# Tuning a minibinder against Ran-specific GTPase-activating protein

The target, Ran-specific GTPase-activating protein: MAAAKDSHEDHDTSTENAEESNHDPQFEPIVSLPEQEIKTLEEDEEELFKMRAKLFRFASENDLPEWKERGTGDVKLLKHKEKGTIRLLMRRDKTLKICANHYITPMMELKPNAGSDRAWVWNTHADFADECPKPELLAIRFLNAENAQKFKTKFEECRKEIEEREKKGDMAKMIMLKRWLRSWKPFQ

The starting binder, 89 residues long: SEEELPPLSPEALDELFRRLLRNVKEAESFEQVDAALDAAMERARRHGHRNIEGALRRIRSVVREGVVNLEWAKSIYLTIIEELRRRSQ

This is the structural model for those sequences.
Amino acid sequence: MAAAKDSHEDHDTSTENAEESNHDPQFEPIVSLPEQEIKTLEEDEEELFKMRAKLFRFASENDLPEWKERGTGDVKLLKHKEKGTIRLLMRRDKTLKICANHYITPMMELKPNAGSDRAWVWNTHADFADECPKPELLAIRFLNAENAQKFKTKFEECRKEIEEREKKGDMAKMIMLKRWLRSWKPFQ
Amino acid sequence: SEEELPPLSPEALDELFRRLLRNVKEAESFEQVDAALDAAMERARRHGHRNIEGALRRIRSVVREGVVNLEWAKSIYLTIIEELRRRSQ
């Protein structure tokens, strides 16, 4: 009687409520919607990743530097459909204000936060969450270690893709300039 | 109207390139790289080396078009400017 073994020592029941809300048929009408353009602020980008997280910023403005909570919401990795750039975007719940917005660069490295298996730390030279780009030291924390690992895996895939794109472009520029110099004349 | 200065001697022209290469190698920002290029281009212009000035301007235009990593940009500059130096001998 294998079917009866879904008994109730299941310690994950409380987390299942959140998952079930993603499958609410009331938000998906029975009749398929006519195709319409979904107007989002991100229509020129492909969403590669989305996950709930909490973001922190290292505030070093005072004599006692500390991590300050910056927002809770969905962190996204977004690839521009034409340019091929990839950015990290995070908006706070409710207000939808941006709390992180920066490109993924080849030099970025996610480091473990000491004592945590569900958080990552990294630097960015230019975060555009405010009007002006700012260098930031950021930390992100996920529900659990599995989610943190999913984020790291996708982040590293994105970082490597950008690295290869930059190398290919830089190599092409070097080759073009060398070819141009073969015909360049030092005198008019 | 304004008059060009006499052309640089071969030794002075070589020193122009050596100074540029040193300043690019030591640069810690794109601003510092651009300043080194501006100084070299201005000196080349004042001494009638128009094709060298134009070459440096073109090299910068190509690098600025999409190279966002400083160390990659410096690598391209150092490689190509050294070749330009050799061809200017």

The site lies at the target's C-terminal end. A helical stretch runs from charged Glu166, Lys167 and Asp170 through hydrophobic Met174, Leu177, Trp180 and Leu181, followed by a loop bearing Trp184, Pro186 and Phe187. The binder meets it with helices 3 and 4 and the loop between them. Below, residues numbered above 100 are the target's, and the rest are the binder's.

All structures and outcomes here are model predictions, so experiments might tell a different story.

## 1. Positions 58 and 80

This mutant has phenylalanine in place of Arg58 and proline in place of Ile80. Arg58, on helix 3, rests against Trp180, while Ile80, on helix 4, meets Met174, Leu177 and Lys178.

It underperforms the starting design in silico and is dropped. The model cannot place it reliably, plausibly because proline disrupts helix 4.

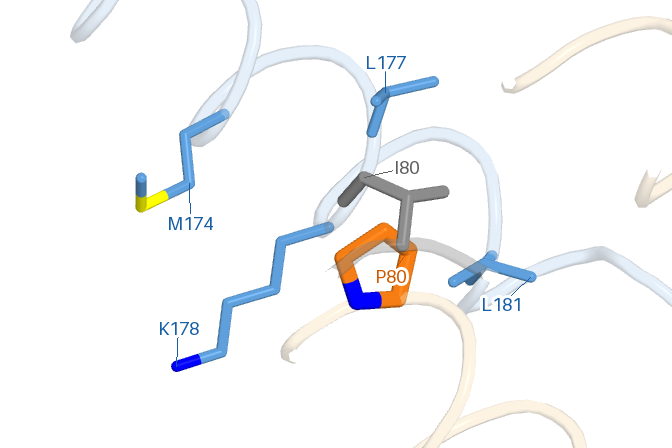
Proline in place of Ile80 near Met174, Leu177, Lys178 and Leu181, with the old side chain gray, the new one orange and target residues blue. In every panel, a dashed line is a polar contact in that particular model; the description keeps to bonds found in a majority of the models.

## 2. Positions 66 and 69

The connecting loop gets glutamine in place of Gly66, which grazes Lys173, and isoleucine in place of Asn69, which has no lasting target contact.

The modelled interaction gets weaker, so neither stays. No dependable binding arrangement emerges. Glycine and asparagine both accommodate unusual backbone angles, which this loop may need.

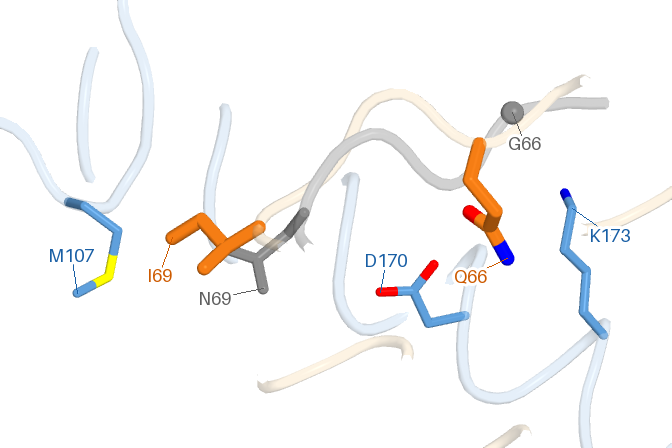
Gln66 and Ile69 overlaid on the earlier pose, with target Met107, Asp170 and Lys173.

## 3. Positions 75 and 83

Helix 4 takes phenylalanine in place of Ser75, which brushes Met174, and lysine in place of Glu83, which lies against Leu181.

By the model, binding is about as likely as before, and the starting sequence remains the working design. Phe75 contacts Met174 more fully, and Lys83 shifts to Lys178. Nearby, Arg87 gains hydrogen bonds to the backbone of Arg182 and Trp184 but stops leaning on Leu181, so gains and losses may cancel.

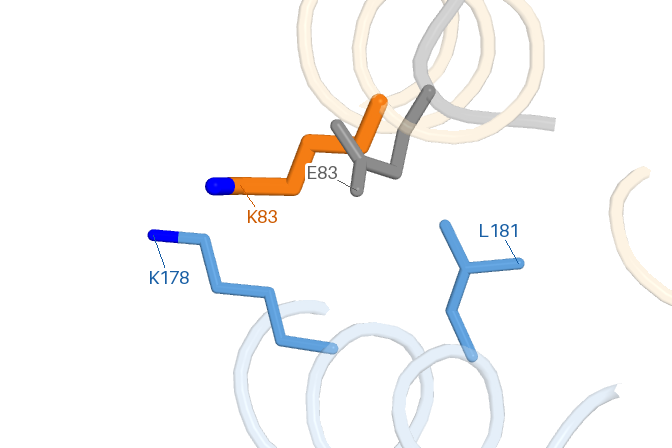
Lysine in place of Glu83, with target Lys178 and Leu181.

## 4. Positions 51 and 72

The replacements are leucine in place of Asn51 and tyrosine in place of Trp72. Asn51, on helix 3, hydrogen-bonds to the target backbone from Trp184 to Pro186 and touches Phe187. Trp72, on helix 4, meets Lys167 and Asp170.

The mutant performs about the same in silico and is not kept. Leu51 loses the hydrogen bonds but still touches Pro186 and Phe187, suggesting that nonpolar contact can compensate. Tyr72 keeps the tryptophan's partners.

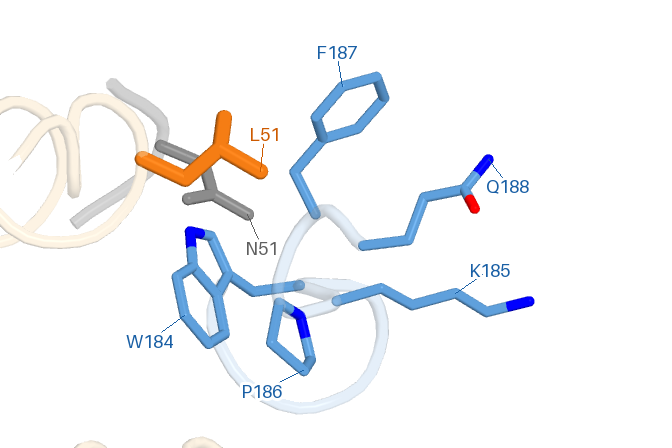
Leucine in place of Asn51, beside target residues Trp184 to Gln188.

## 5. Positions 55 and 59

Helix 3 receives leucine in place of Ala55, which touches Trp180 and Trp184, and valine in place of Ile59, which touches Leu177 and Trp180.

This mutant is far less likely to bind, by the model, and is discarded without a credible pose. Leucine may crowd the tryptophans, or the shorter valine may leave a gap.

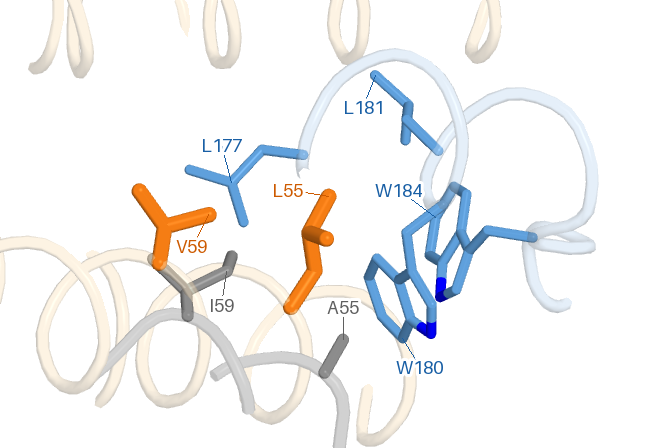
Replacements Leu55 and Val59, with target Leu177, Trp180, Leu181 and Trp184.

## 6. Positions 48 and 50

Here we have serine in place of Gly48, in a loop, and isoleucine in place of Arg50, on helix 3. Neither original residue consistently reaches the target.

The modelled interaction is essentially unchanged, and the working design stands. The new side chains also make no steady contact, which probably explains the indifference.

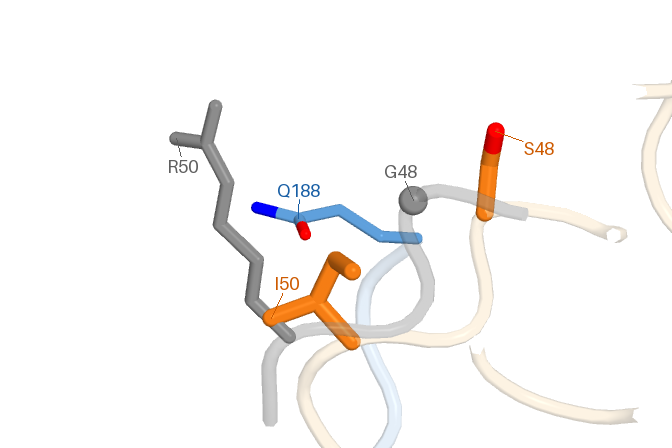
Replacements Ile50 and Ser48, with target Gln188.

## 7. Positions 58 and 84

This mutant carries tyrosine in place of both Arg58, the neighbour of Trp180, and Leu84, which meets Trp184 from helix 4.

It underperforms badly in silico and is dropped. Its placement is uncertain, but either ring could be too bulky beside the target's tryptophans.

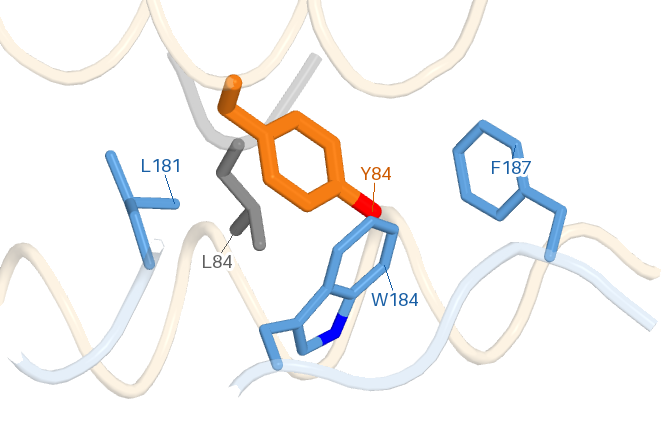
Tyrosine in place of Leu84, with target Leu181, Trp184 and Phe187.

## 8. Positions 50 and 62

Helix 3 gets leucine in place of Arg50, which is off the interface, and tryptophan in place of Val62, which nestles among Lys173, Met176 and Leu177.

The modelled interaction gets much weaker, with no trustworthy pose, and the pair is rejected. Since position 50 tolerates isoleucine, an oversized Trp62 is the likelier cause.

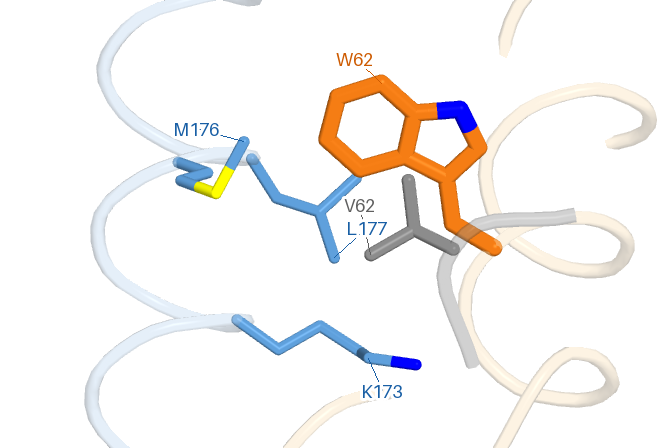
Tryptophan in place of Val62, with target Lys173, Met176 and Leu177.

## 9. Positions 51 and 84

Both replacements affect partners of Trp184: glutamine in place of the hydrogen-bonding Asn51, and serine in place of Leu84.

By the model, binding becomes far less likely, so neither is kept. There is no reliable complex to inspect, though serine plausibly removes hydrophobic cover from Trp184. Glutamine may contribute too.

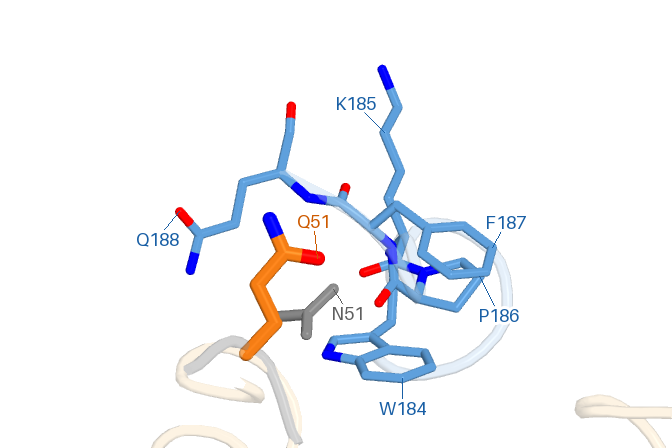
Glutamine in place of Asn51, overlaid on the earlier pose beside target Trp184 to Gln188.

## 10. Positions 51 and 58

Next come methionine in place of Asn51, which holds the target's terminal loop, and glutamine in place of Arg58, beside Trp180.

The result is roughly a tie in silico, leaving the working design unchanged. Met51 trades hydrogen bonds for contact with Trp184, Pro186, Phe187 and Gln188. Gln58 still reaches Trp180, so a positive charge there seems dispensable.

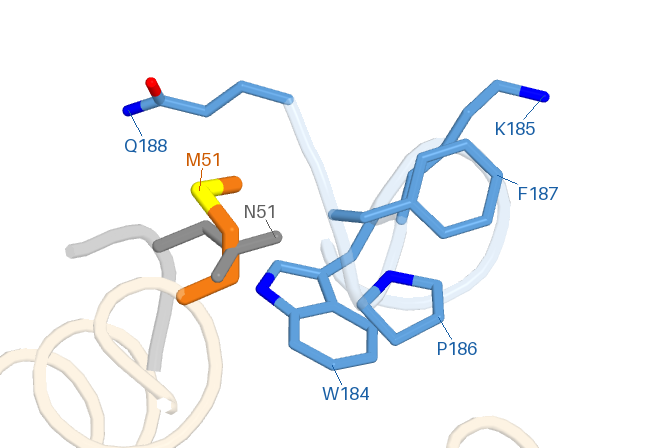
Methionine in place of Asn51, beside target Trp184 to Gln188.

## 11. Positions 55 and 72

This mutant has glycine in place of Ala55, next to Trp180 and Trp184, and arginine in place of Trp72, next to Lys167 and Asp170.

It outperforms the start by a wide margin in silico and becomes the working design. Arg72 keeps the old contacts and adds salt bridges to Glu166 and Asp170, while Gly55 only skims the tryptophans. Elsewhere, Leu13 on helix 1 reaches Phe187, Leu84 reaches Leu181, and Asn51 exchanges its packing against Trp184 for a hydrogen bond to the Phe187 backbone. Charge pairing probably helps, but glycine may also give the target room to settle.

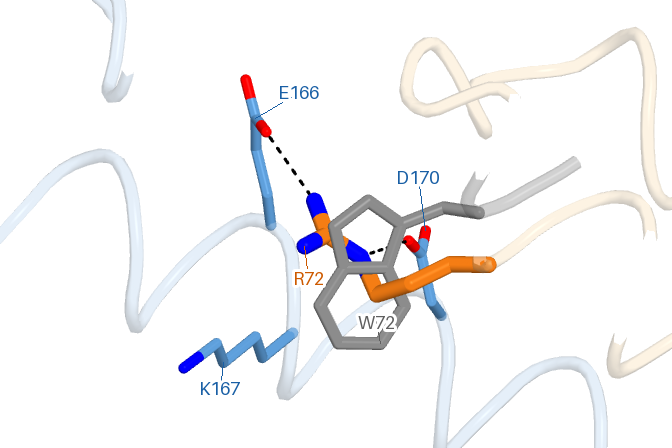
Arginine in place of Trp72, with target Glu166, Lys167 and Asp170.

## 12. Positions 62 and 80

The replacements are leucine in place of Val62, which touches Lys173, Met176 and Leu177, and phenylalanine in place of Ile80, which now touches Met174, Leu177, Lys178 and Leu181.

The modelled interaction gets weaker, and both are dropped. Phe80 keeps the same partners, but Leu62 and Val67 lose Lys173, Ile76 loses Asp170, and Thr79 loses Met174. The added bulk may prop the helices away from the target.

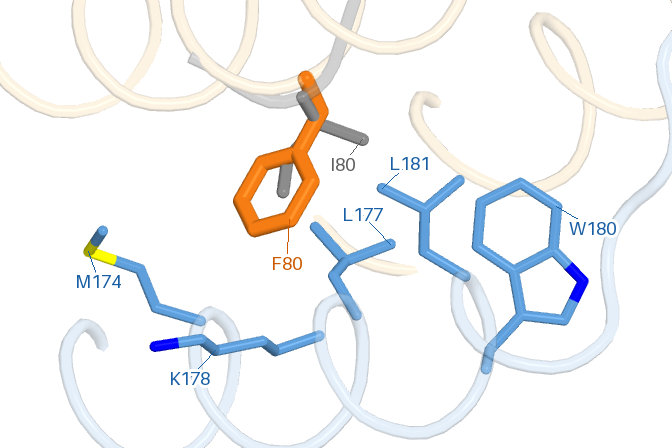
Phenylalanine in place of Ile80, with target Met174, Leu177, Lys178 and Leu181.

## 13. Positions 52 and 59

Helix 3 takes threonine in place of Ile52, a partner of Trp184, and tyrosine in place of Ile59, a partner of Leu177 and Trp180.

In silico, the mutant underperforms heavily and is set aside, its binding mode unresolved. Threonine offers less hydrophobic surface, and tyrosine may not fit, so either could be responsible.

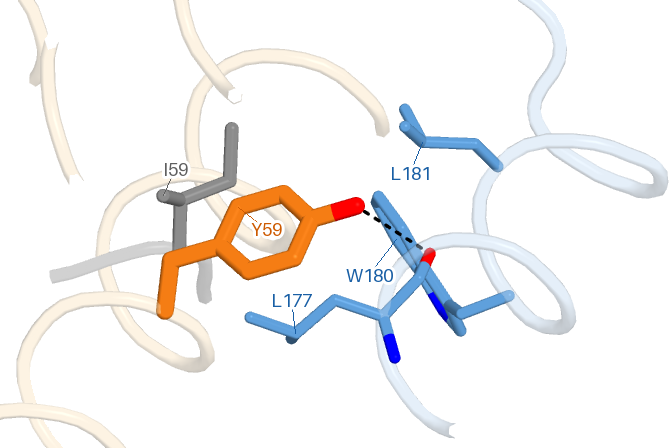
Tyrosine in place of Ile59, with target Leu177, Trp180 and Leu181.

## 14. Positions 68 and 84

This mutant carries arginine in place of Val68, a loop residue just reaching Glu166, and methionine in place of Leu84, now against Trp180, Leu181 and Trp184.

It is more likely to bind, by the model, and becomes the working design. The contacts do not explain why: Arg68 only grazes Glu166, and Met84 retains just Trp184. Longer-range attraction to the acidic patch is one possibility.

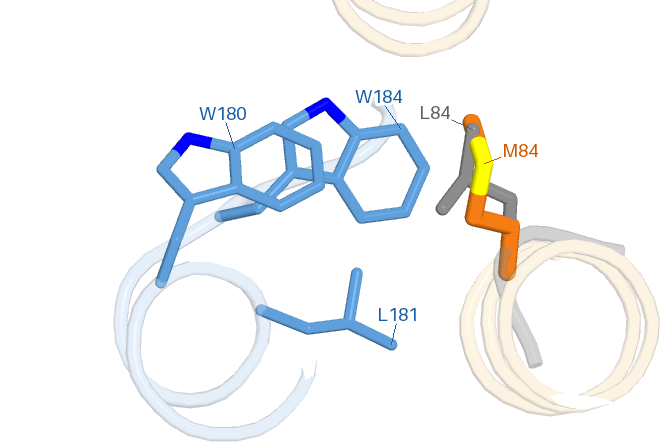
Methionine in place of Leu84, with target Trp180, Leu181 and Trp184.

## 15. Positions 72 and 80

Helix 4 gets asparagine in place of Arg72, which salt-bridges to Glu166 and Asp170, and methionine in place of Ile80, which meets Met174, Leu177 and Lys178.

The pair underperforms in silico and is not adopted. Asn72 hydrogen-bonds to Asp170 but cannot form salt bridges, and Met80 shifts from Met174 to Leu181. The lost charge pairing probably matters.

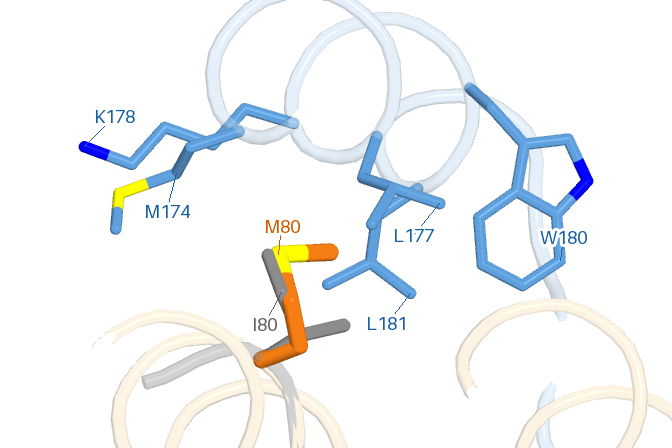
Methionine in place of Ile80, with target Met174, Leu177, Lys178 and Leu181.

## 16. Positions 51 and 67

Here there is arginine in place of both Asn51, which holds Trp184 to Pro186, and Val67, a loop residue against Asp170 and Lys173.

The modelled interaction gets far weaker, and the working design stands. No convincing pose appears, though repulsion from Lys185 or Lys173 is a reasonable guess.

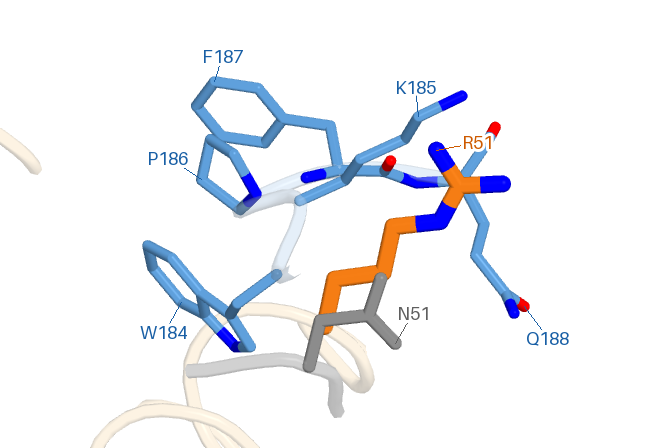
Arginine in place of Asn51, overlaid on the earlier pose beside target Trp184 to Gln188.

## 17. Positions 65 and 72

This mutant has tyrosine in place of both Glu65, a helix 3 residue without a regular target partner, and the salt-bridging Arg72.

By the model, it is much less likely to bind, and it is rejected. Tyr65 stays off the interface, while Tyr72 touches Lys167 and Asp170 without salt bridges. This again suggests that the charge at 72 matters, although an indirect effect from position 65 remains possible.

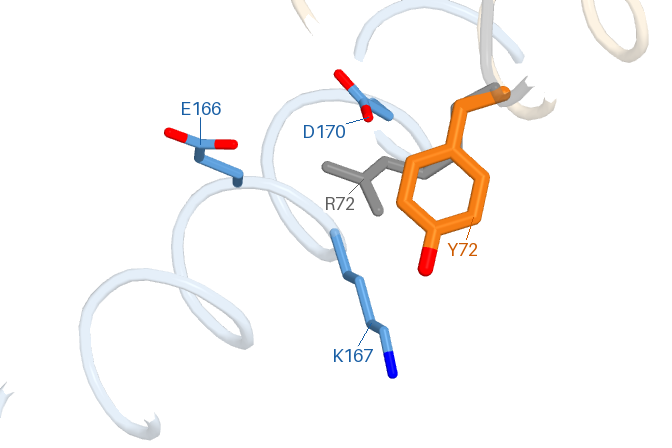
Tyrosine in place of Arg72, with target Glu166, Lys167 and Asp170.

## What the target wants

The best design is mutant 14, which carries Gly55, Arg68, Arg72 and Met84. It far outperforms the start in silico, with a confidently predicted interface.

Its sequence: SEEELPPLSPEALDELFRRLLRNVKEAESFEQVDAALDAAMERARRHGHRNIEGGLRRIRSVVREGVRNLERAKSIYLTIIEEMRRRSQ

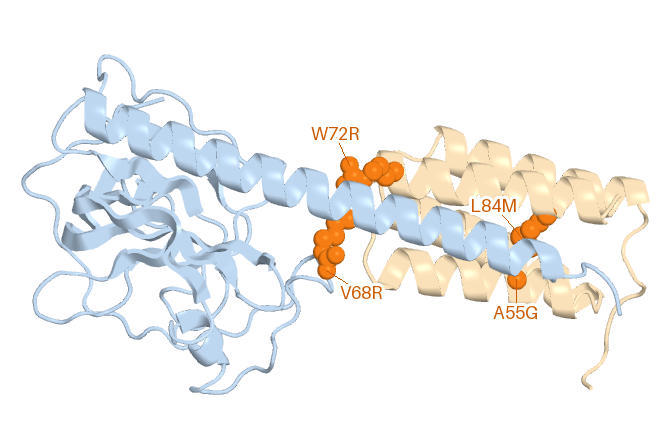
The final complex, with the target pale blue, the binder pale orange and side chains that differ from the start as orange spheres.

The predictions favor arginine at binder position 72, facing target Glu166 and Asp170, beside a hydrophobic strip of moderately sized side chains. Ile59, Val62, Val67, Ile76 and Ile80 follow the target helix, while Ile52 and methionine or leucine at 84 cover Trp184. Position 55 does best small. Asparagine at 51 hydrogen-bonds to the terminal loop, though leucine and methionine appear tolerated, and arginine or glutamine at 58 can lie against Trp180.

Because replacements come in pairs, individual blame is tentative. Still, the predictions disfavor aromatic rings at 58, 59, 62, 80 and 84, proline in helix 4, serine at 84, arginine at 51 together with 67, replacing Gly66 and Asn69 together, and giving up the salt bridges at 72.